Scientist: The target is the bacterial large ribosomal subunit protein uL29: MSKRQAFLERLRQMGDAELVQELENIYRELFNLRQQKAIGKGVVERSHRIRELRKNVARIKTLLRERELLRIGA

The starting design is a 91-residue minibinder: GKEEKAKEFAEIFVNLLKEGKAKKAFKAMLKVIKKYSKVPGIAQVRAVEAKFAYKEGDMEETKKIFEKIMENVDLEKLSKEEIEKLIDEVD

Structure prediction before any mutation:
Amino acid sequence: MSKRQAFLERLRQMGDAELVQELENIYRELFNLRQQKAIGKGVVERSHRIRELRKNVARIKTLLRERELLRIGA
Amino acid sequence: GKEEKAKEFAEIFVNLLKEGKAKKAFKAMLKVIKKYSKVPGIAQVRAVEAKFAYKEGDMEETKKIFEKIMENVDLEKLSKEEIEKLIDEVD
């Protein structure tokens, strides 16, 4: 199982409230990364981390949309 | 119609932000979502996104997100008076 699949499986086991809290934690980290004054060596790691966090936001949003579509009888 | 009502209700929350009452605005928004949203999970995500758009200084994006949230509430049951009541309950 890849790291991505393990992460997705962990997200699938979370309830909606936990997913929203995880999303807020992710946005908080993104905000902090954008406020950092990175010079030199930190820029590459920061950019990679930002990209990784954005992918996780998309994954959480997809899970919540799927759950709501099933709940409302779509 | 419904789009006009959604914009009207969203403006109530935008005005709270302009008054410097961001914590109250977002707490009241969550109350509206939990009681009246047809899609409460997605609406809560949008509230988090609006919170961080606001922190980044993007009021236009914040307003757009509030409008999207209000487009998916039960506008037949929600009124300005109920929104203001929920706002007053925050604290």

How does it sit on the target?

Colleague: The structures and binding effects here all come from computation, not measurement. The binder lays its third helix against the target's helices. At one end, the backbone of its Gly41 and Ile42 hydrogen-bonds to target Glu68. In the middle, its Val45 meets target Leu23 and Lys61, and its Val48 meets target Glu24 and Tyr27. Farther along, its Phe52 rests against target Tyr27, Arg28 and Phe31. Binder Glu49, Lys51 and Glu56 form salt bridges with target Lys61, Glu24 and Arg34, respectively.

Scientist: What does G41R+V45W do to the binder?

Colleague: Predicted affinity rises sharply, and this mutant becomes the working design. Arg41 keeps the backbone hydrogen bond, reaches target Leu64 and Arg67, and forms salt bridges with Asp16 and Glu68, though it lies near the target's positive Arg71. Trp45 extends valine's contacts to target Leu64 and Arg65, which binder Ile42 gives up. Both larger side chains plausibly cover more surface, but their contributions can't be separated.

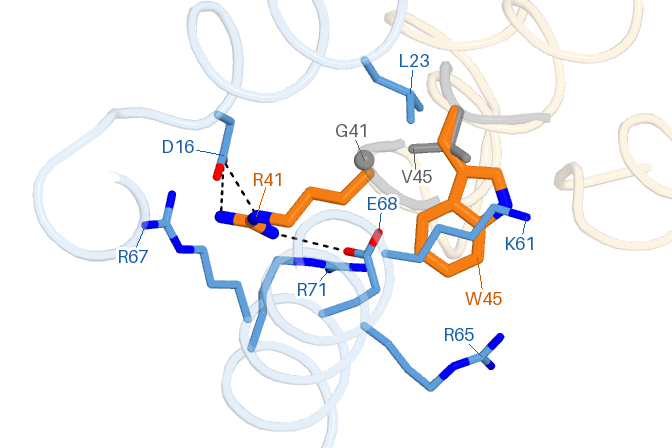
G41R+V45W, with old side chains gray, new ones orange, and target residues including Asp16, Leu23, Lys61 and Glu68 blue. Throughout, dashed lines are the polar contacts of just the one model drawn; the text counts only contacts that most of the models share.

Scientist: What about K38L+R41I+F52V+K55H?

Colleague: It comes out far behind in the prediction. Ile41 loses arginine's salt bridges and the backbone bond to target Glu68. Val52 reaches only target Tyr27, and His55 lets go of Phe31, while Leu38 in the binder's loop keeps a backbone bond to target Arg71. Both ends of the interface appear to suffer.

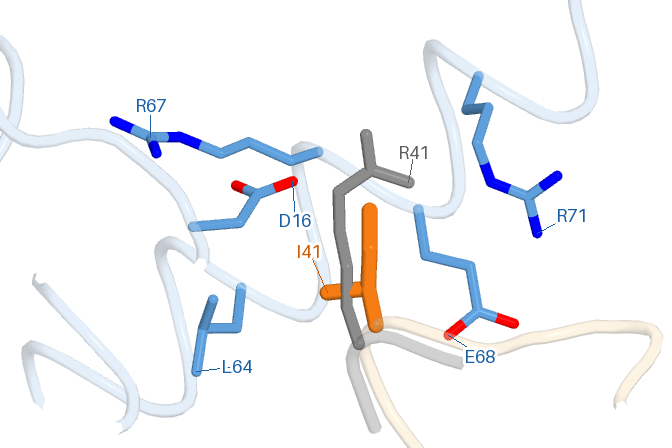
R41I beside target Asp16, Leu64, Arg67, Glu68 and Arg71.

Scientist: And F52L alone?

Colleague: That is a large predicted loss. Phe52 lies against target Glu24, Tyr27, Arg28 and Phe31, whereas the mutant can't be placed reliably, so its contacts are unknown. Leucine is also hydrophobic, which suggests that this patch needs the breadth of an aromatic ring.

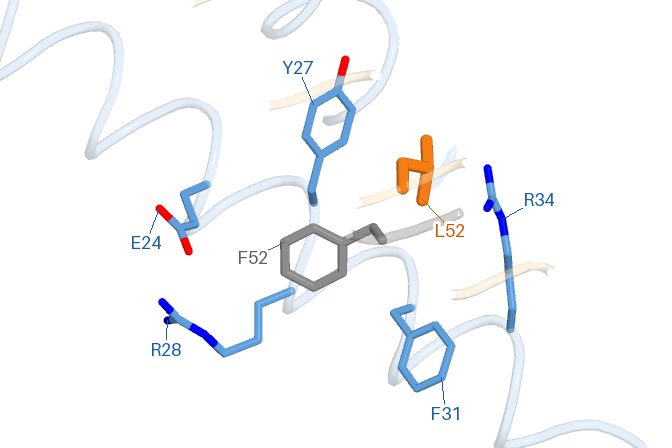
F52L with target Glu24, Tyr27, Arg28, Phe31 and Arg34.

Scientist: How does R41G+E49D+F52Y+E56Y fare?

Colleague: It is expected to be a weaker binder. Gly41 retains only its backbone bond to target Glu68, and binder Ile42 loses its own. Asp49 keeps glutamate's partners, and Tyr52 still covers target Tyr27, Arg28 and Phe31. Tyr56 touches target Arg34 without the salt bridge. Stripping the side chain from position 41 is a plausible cost, though it isn't isolated.

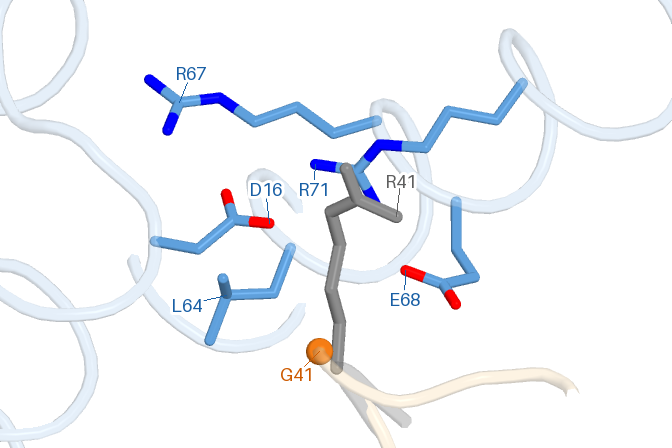
R41G near target Asp16, Leu64, Arg67, Glu68 and Arg71.

Scientist: What happens with R41L?

Colleague: Predicted affinity increases, and the working design now carries Leu41 and Trp45. Leucine gives up the salt bridges but preserves the packing and backbone bond, and also rests against target Arg71. Apparently, filling this spot without putting a positive charge beside Arg71 outweighs pairing with the nearby acids.

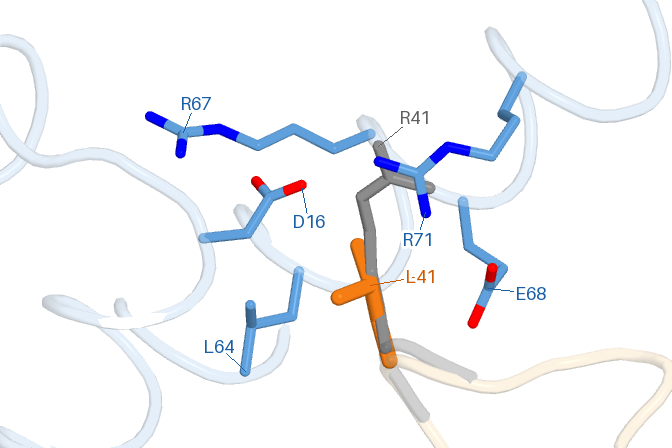
R41L among target Asp16, Leu64, Arg67, Glu68 and Arg71.

Scientist: And the charge reversal E56K?

Colleague: Predicted affinity is essentially unchanged, so Glu56 stays. Lysine loses the salt bridge to target Arg34 but still touches Phe31. That bridge seems to add little, perhaps because water competes for it at the interface's edge.

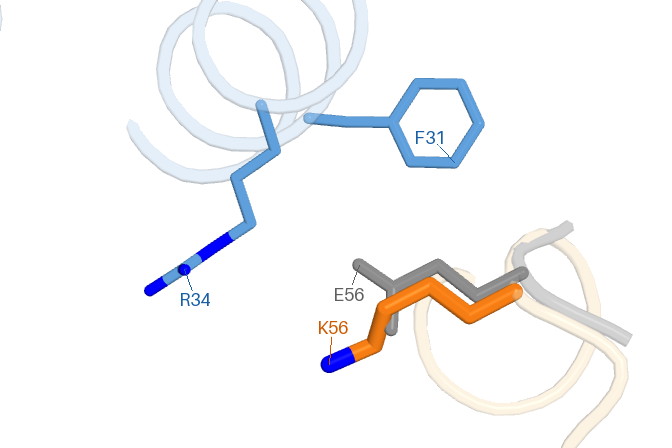
E56K beside target Phe31 and Arg34.

Scientist: What does K51S+F52V do?

Colleague: Predicted affinity falls steeply. Ser51 loses the salt bridge to target Glu24, Val52 holds only Tyr27, and binder Lys55 comes off target Phe31. Given F52L, the missing ring is a likely cause, though the lost bridge may contribute.

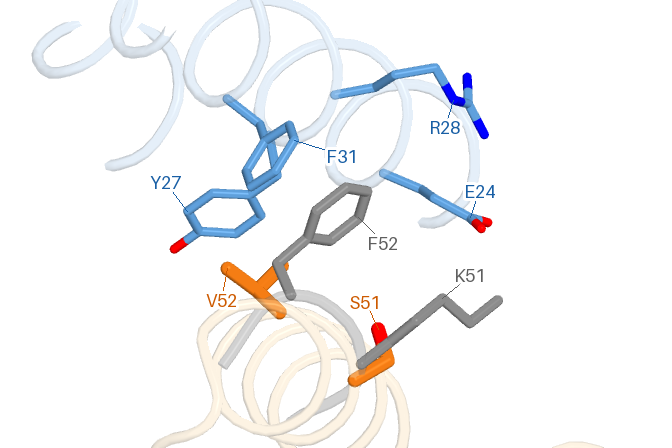
K51S+F52V facing target Glu24, Tyr27, Arg28 and Phe31.

Scientist: How about A43G?

Colleague: It comes out about level in the prediction and isn't adopted. Position 43 is in the binder's third helix, but neither residue makes lasting contact with the target. Glycine can destabilize a helix, yet no clear cost appears here.

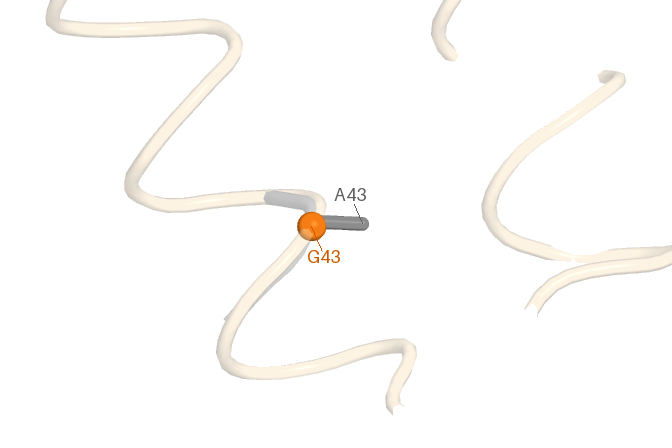
A43G, with no target residue close enough to be drawn.

Scientist: And K51Y+F52L?

Colleague: This mutant is expected to be a much weaker binder. It removes both the charge that pairs with target Glu24 and the ring that meets Tyr27 and Phe31. Its placement is too uncertain to describe, but F52L alone already brings a large predicted loss, and Tyr51 doesn't rescue it.

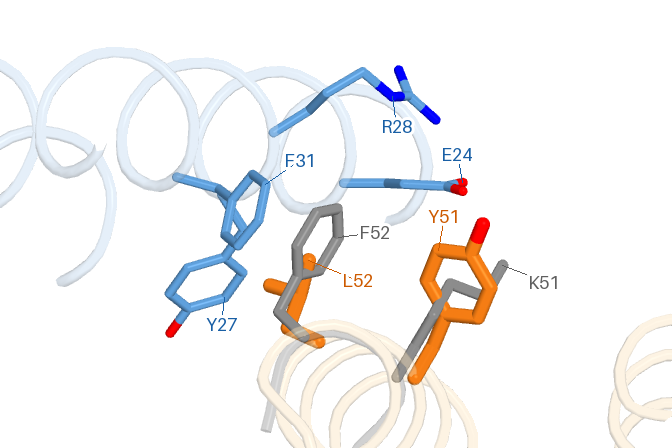
K51Y+F52L with target Glu24, Tyr27, Arg28 and Phe31.

Scientist: What comes of L41T+W45V+V48T+K55L?

Colleague: Predicted affinity decreases. Thr41 hydrogen-bonds to target Glu68 and Arg71, but its packing shrinks to Leu64. Val45 no longer reaches target Leu64 or Arg65, Thr48 loses Tyr27, and Leu55 stays on Phe31. The new polar bonds probably can't repay the lost nonpolar coverage.

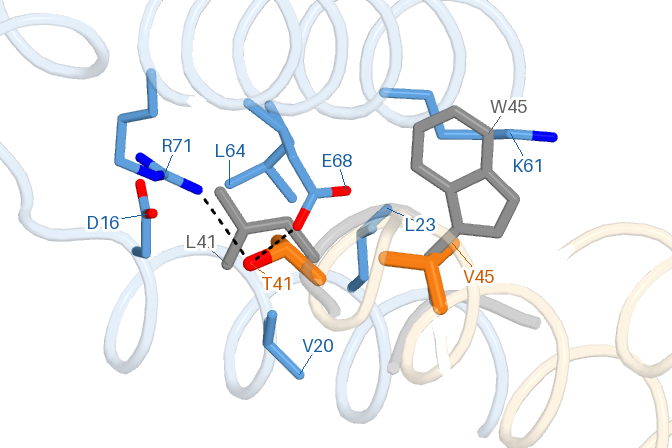
L41T+W45V near target Asp16, Leu23, Lys61, Leu64, Glu68 and Arg71.

Scientist: What about A43G+Q44E+W45I+K55L?

Colleague: It comes out ahead in the prediction, and all four swaps join Leu41 in the working design. Ile45 keeps target Leu23, Lys61 and Leu64 while releasing Arg65. Glu44 still touches target Val20, Leu55 still touches Phe31, and Gly43 remains out of contact. Binder Glu49 leaves target Tyr27 and lies against Lys61. Isoleucine may fit more neatly, and leucine may suit Phe31 better than charged lysine, but no single swap can be credited.

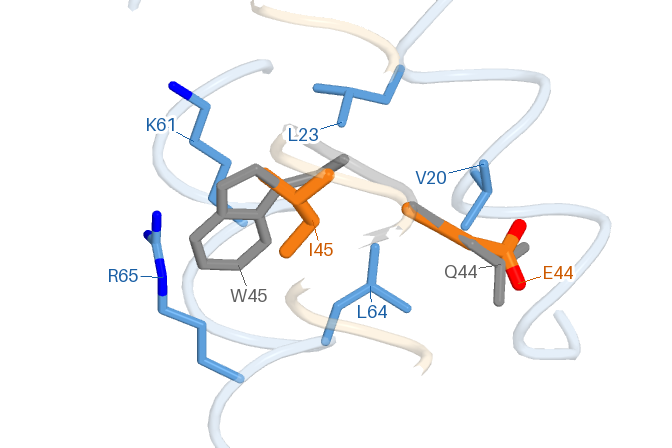
Q44E+W45I beside target Val20, Leu23, Lys61, Leu64 and Arg65.

Scientist: How does V48L+E56W compare?

Colleague: It gives a large predicted loss, with no dependable picture of the complex. Val48 nestles among target Leu23, Glu24 and Tyr27, where leucine may be too long. Tryptophan also adds bulk where Glu56 meets target Phe31 and Arg34, so either swap could be responsible.

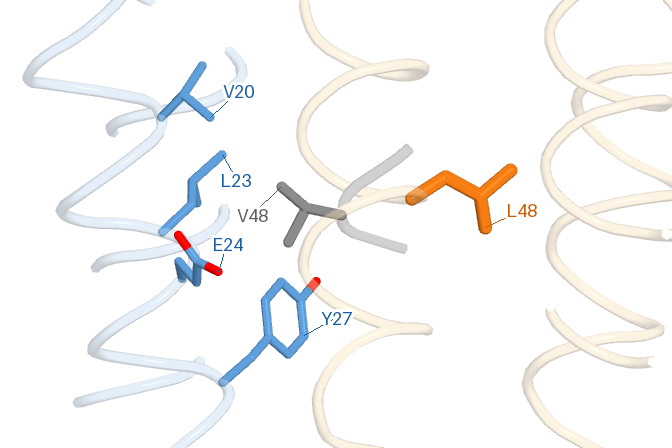
V48L with target Val20, Leu23, Glu24 and Tyr27.

Scientist: And P40K+I45E+V48Y+E56Q?

Colleague: Predicted affinity decreases greatly, and the new contacts can't be established. Pro40 normally touches target Glu68, and Gln56 lacks the charge that pairs with Arg34. The likelier trouble is central: Glu45 brings a charge to where isoleucine meets target Leu23 and Leu64, and Tyr48 needs far more room than valine.

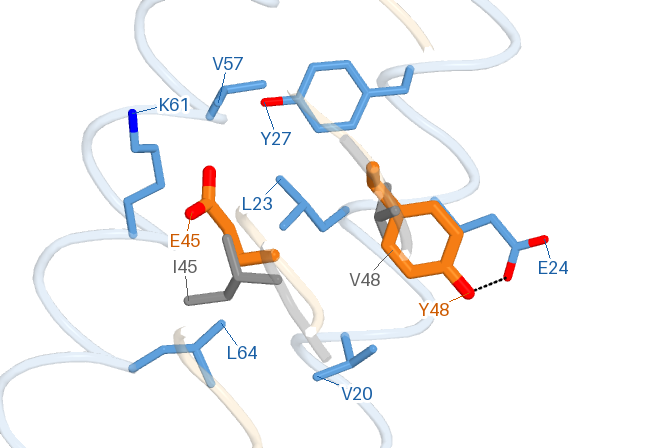
I45E+V48Y with target residues including Leu23, Glu24, Tyr27, Lys61 and Leu64.

Scientist: What does E49D do by itself?

Colleague: The mutant comes out behind in the prediction. Aspartate keeps the salt bridge to target Lys61 and gains packing and a hydrogen bond with Tyr27, but stops packing against the lysine. Glutamate's extra carbon may let it meet Lys61 with better geometry.

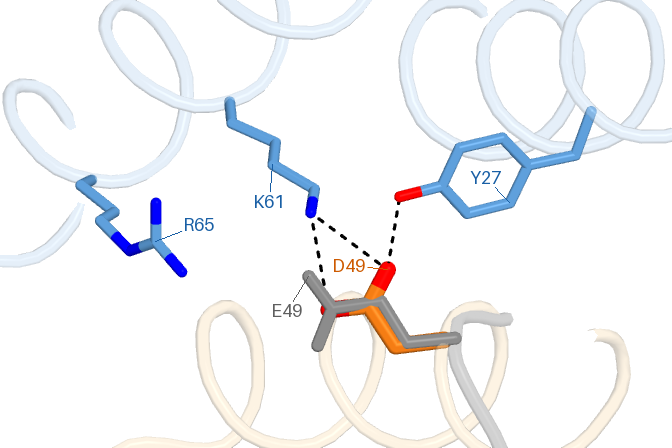
E49D near target Tyr27, Lys61 and Arg65.

Scientist: How about E11K+M29A+V39S+I45A?

Colleague: A much weaker binder is expected. Ala45 only grazes target Leu23 and Leu64 and loses Lys61, while Ser39 in the binder's loop scarcely reaches target Glu68. New contacts from binder Ile42 and Glu49 don't compensate. A gap at position 45 is a likely cost. Binder positions 11 and 29, in the first and second helices, lie off the interface, so contacts can't reveal their role.

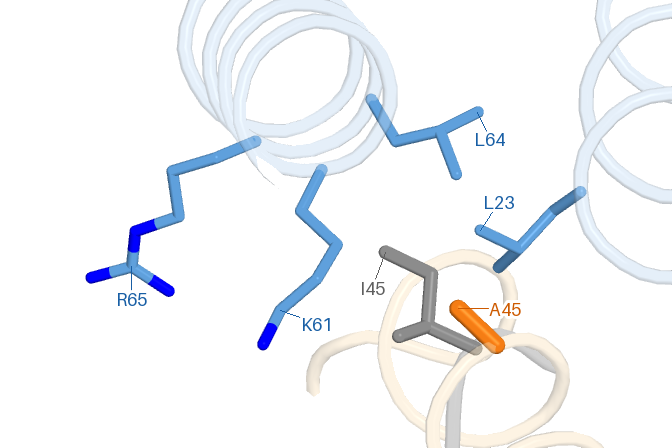
I45A facing target Leu23, Lys61, Leu64 and Arg65.

Scientist: What happens with E44F+I45F+F52V+E56V?

Colleague: Predicted affinity falls a long way, and no trustworthy arrangement emerges. The swaps alter the residues facing target Val20, Leu23, Tyr27 and Arg34, along much of the interface. Losing the Phe52 ring fits the earlier pattern, but the other swaps can't be judged separately.

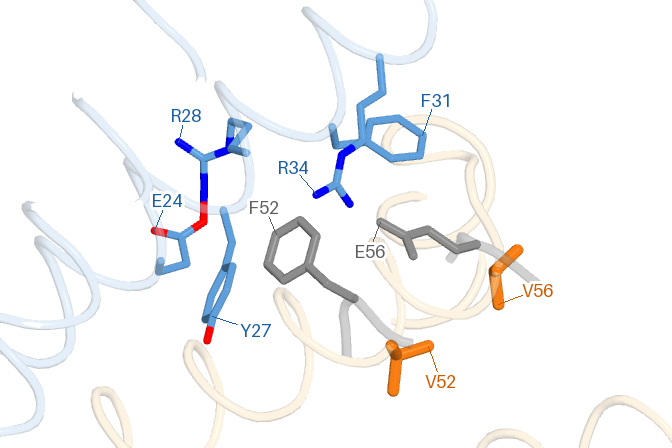
F52V+E56V with target Glu24, Tyr27, Arg28, Phe31 and Arg34.

Scientist: And L41F?

Colleague: The predicted loss is large. Phe41 keeps target Asp16 but shifts toward Ala17 and Val20, abandoning Leu64 and Glu68, including the backbone bond. Binder Arg46 also ends up near the like-charged target Arg65. The rigid ring seems unable to fit where leucine or flexible arginine can.

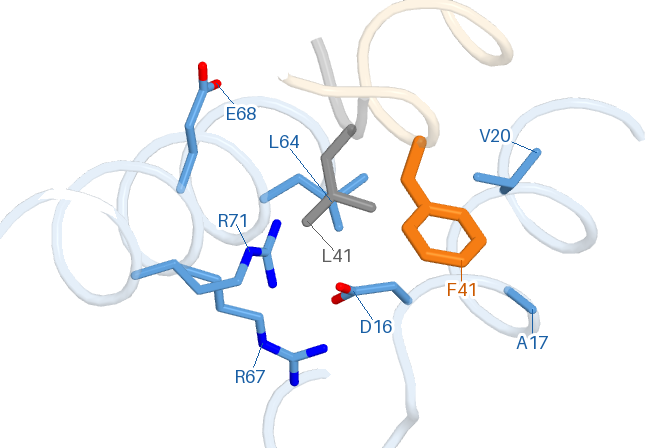
L41F among target Asp16, Ala17, Val20, Leu64 and Glu68.

Scientist: What does E56D do?

Colleague: Predicted affinity holds about steady, and the working design keeps Glu56. Aspartate retains the salt bridge to target Arg34 but loses Phe31, the reverse of E56K. Neither contact seems essential by itself.

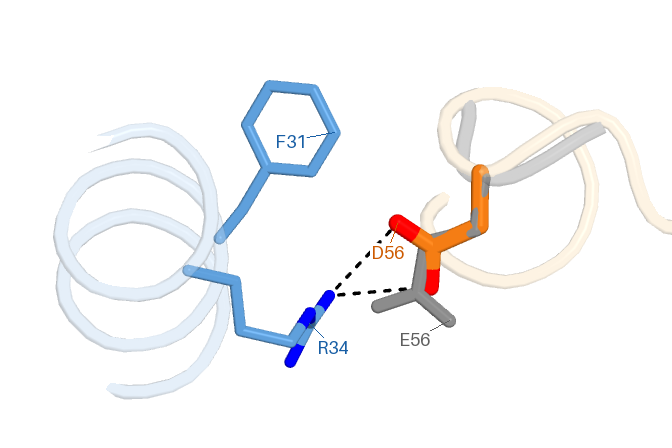
E56D beside target Phe31 and Arg34.

Scientist: Which design is best overall?

Colleague: The one carrying G41L+A43G+Q44E+V45I+K55L. It is expected to be a much stronger binder than the starting design, and its interface is modelled with confidence.

Its sequence is: GKEEKAKEFAEIFVNLLKEGKAKKAFKAMLKVIKKYSKVPLIGEIRAVEAKFAYLEGDMEETKKIFEKIMENVDLEKLSKEEIEKLIDEVD

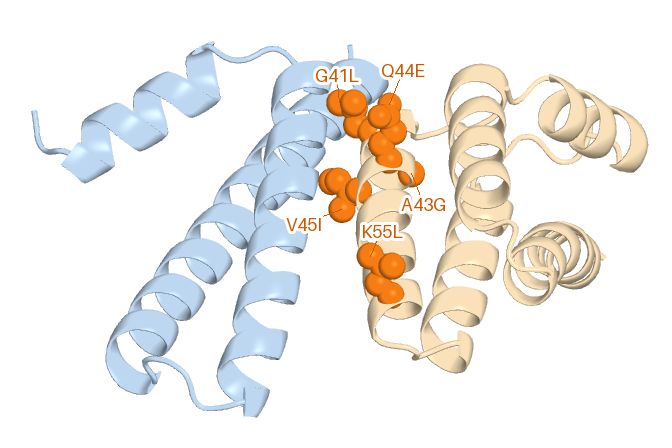
The whole final complex, with the target pale blue, the binder pale orange, and side chains that differ from the start as orange spheres.

Scientist: So what does this target want from a binder?

Colleague: The predictions favor a helix with well-fitted hydrophobic side chains at binder positions 41, 45, 48 and 52. Single swaps give the clearest case for Leu41, against target Leu64 with its backbone bonded to Glu68, and for the Phe52 ring against target Tyr27, Arg28 and Phe31. They also favor Glu49 over the shorter aspartate opposite target Lys61.

Combined swaps suggest, less firmly, a substantial nonpolar residue such as Ile45 against target Leu23 and Leu64, a compact Val48, and Leu55 beside target Phe31. Binder Lys51 pairs with target Glu24, though its separate worth is unknown. Binder position 43 tolerates glycine, and position 56 tolerates either charge.

Above all, the predictions argue against phenylalanine at binder position 41 and against leucine or valine at 52. A tiny or charged residue at 45 and extra bulk at 48 are probably also best avoided.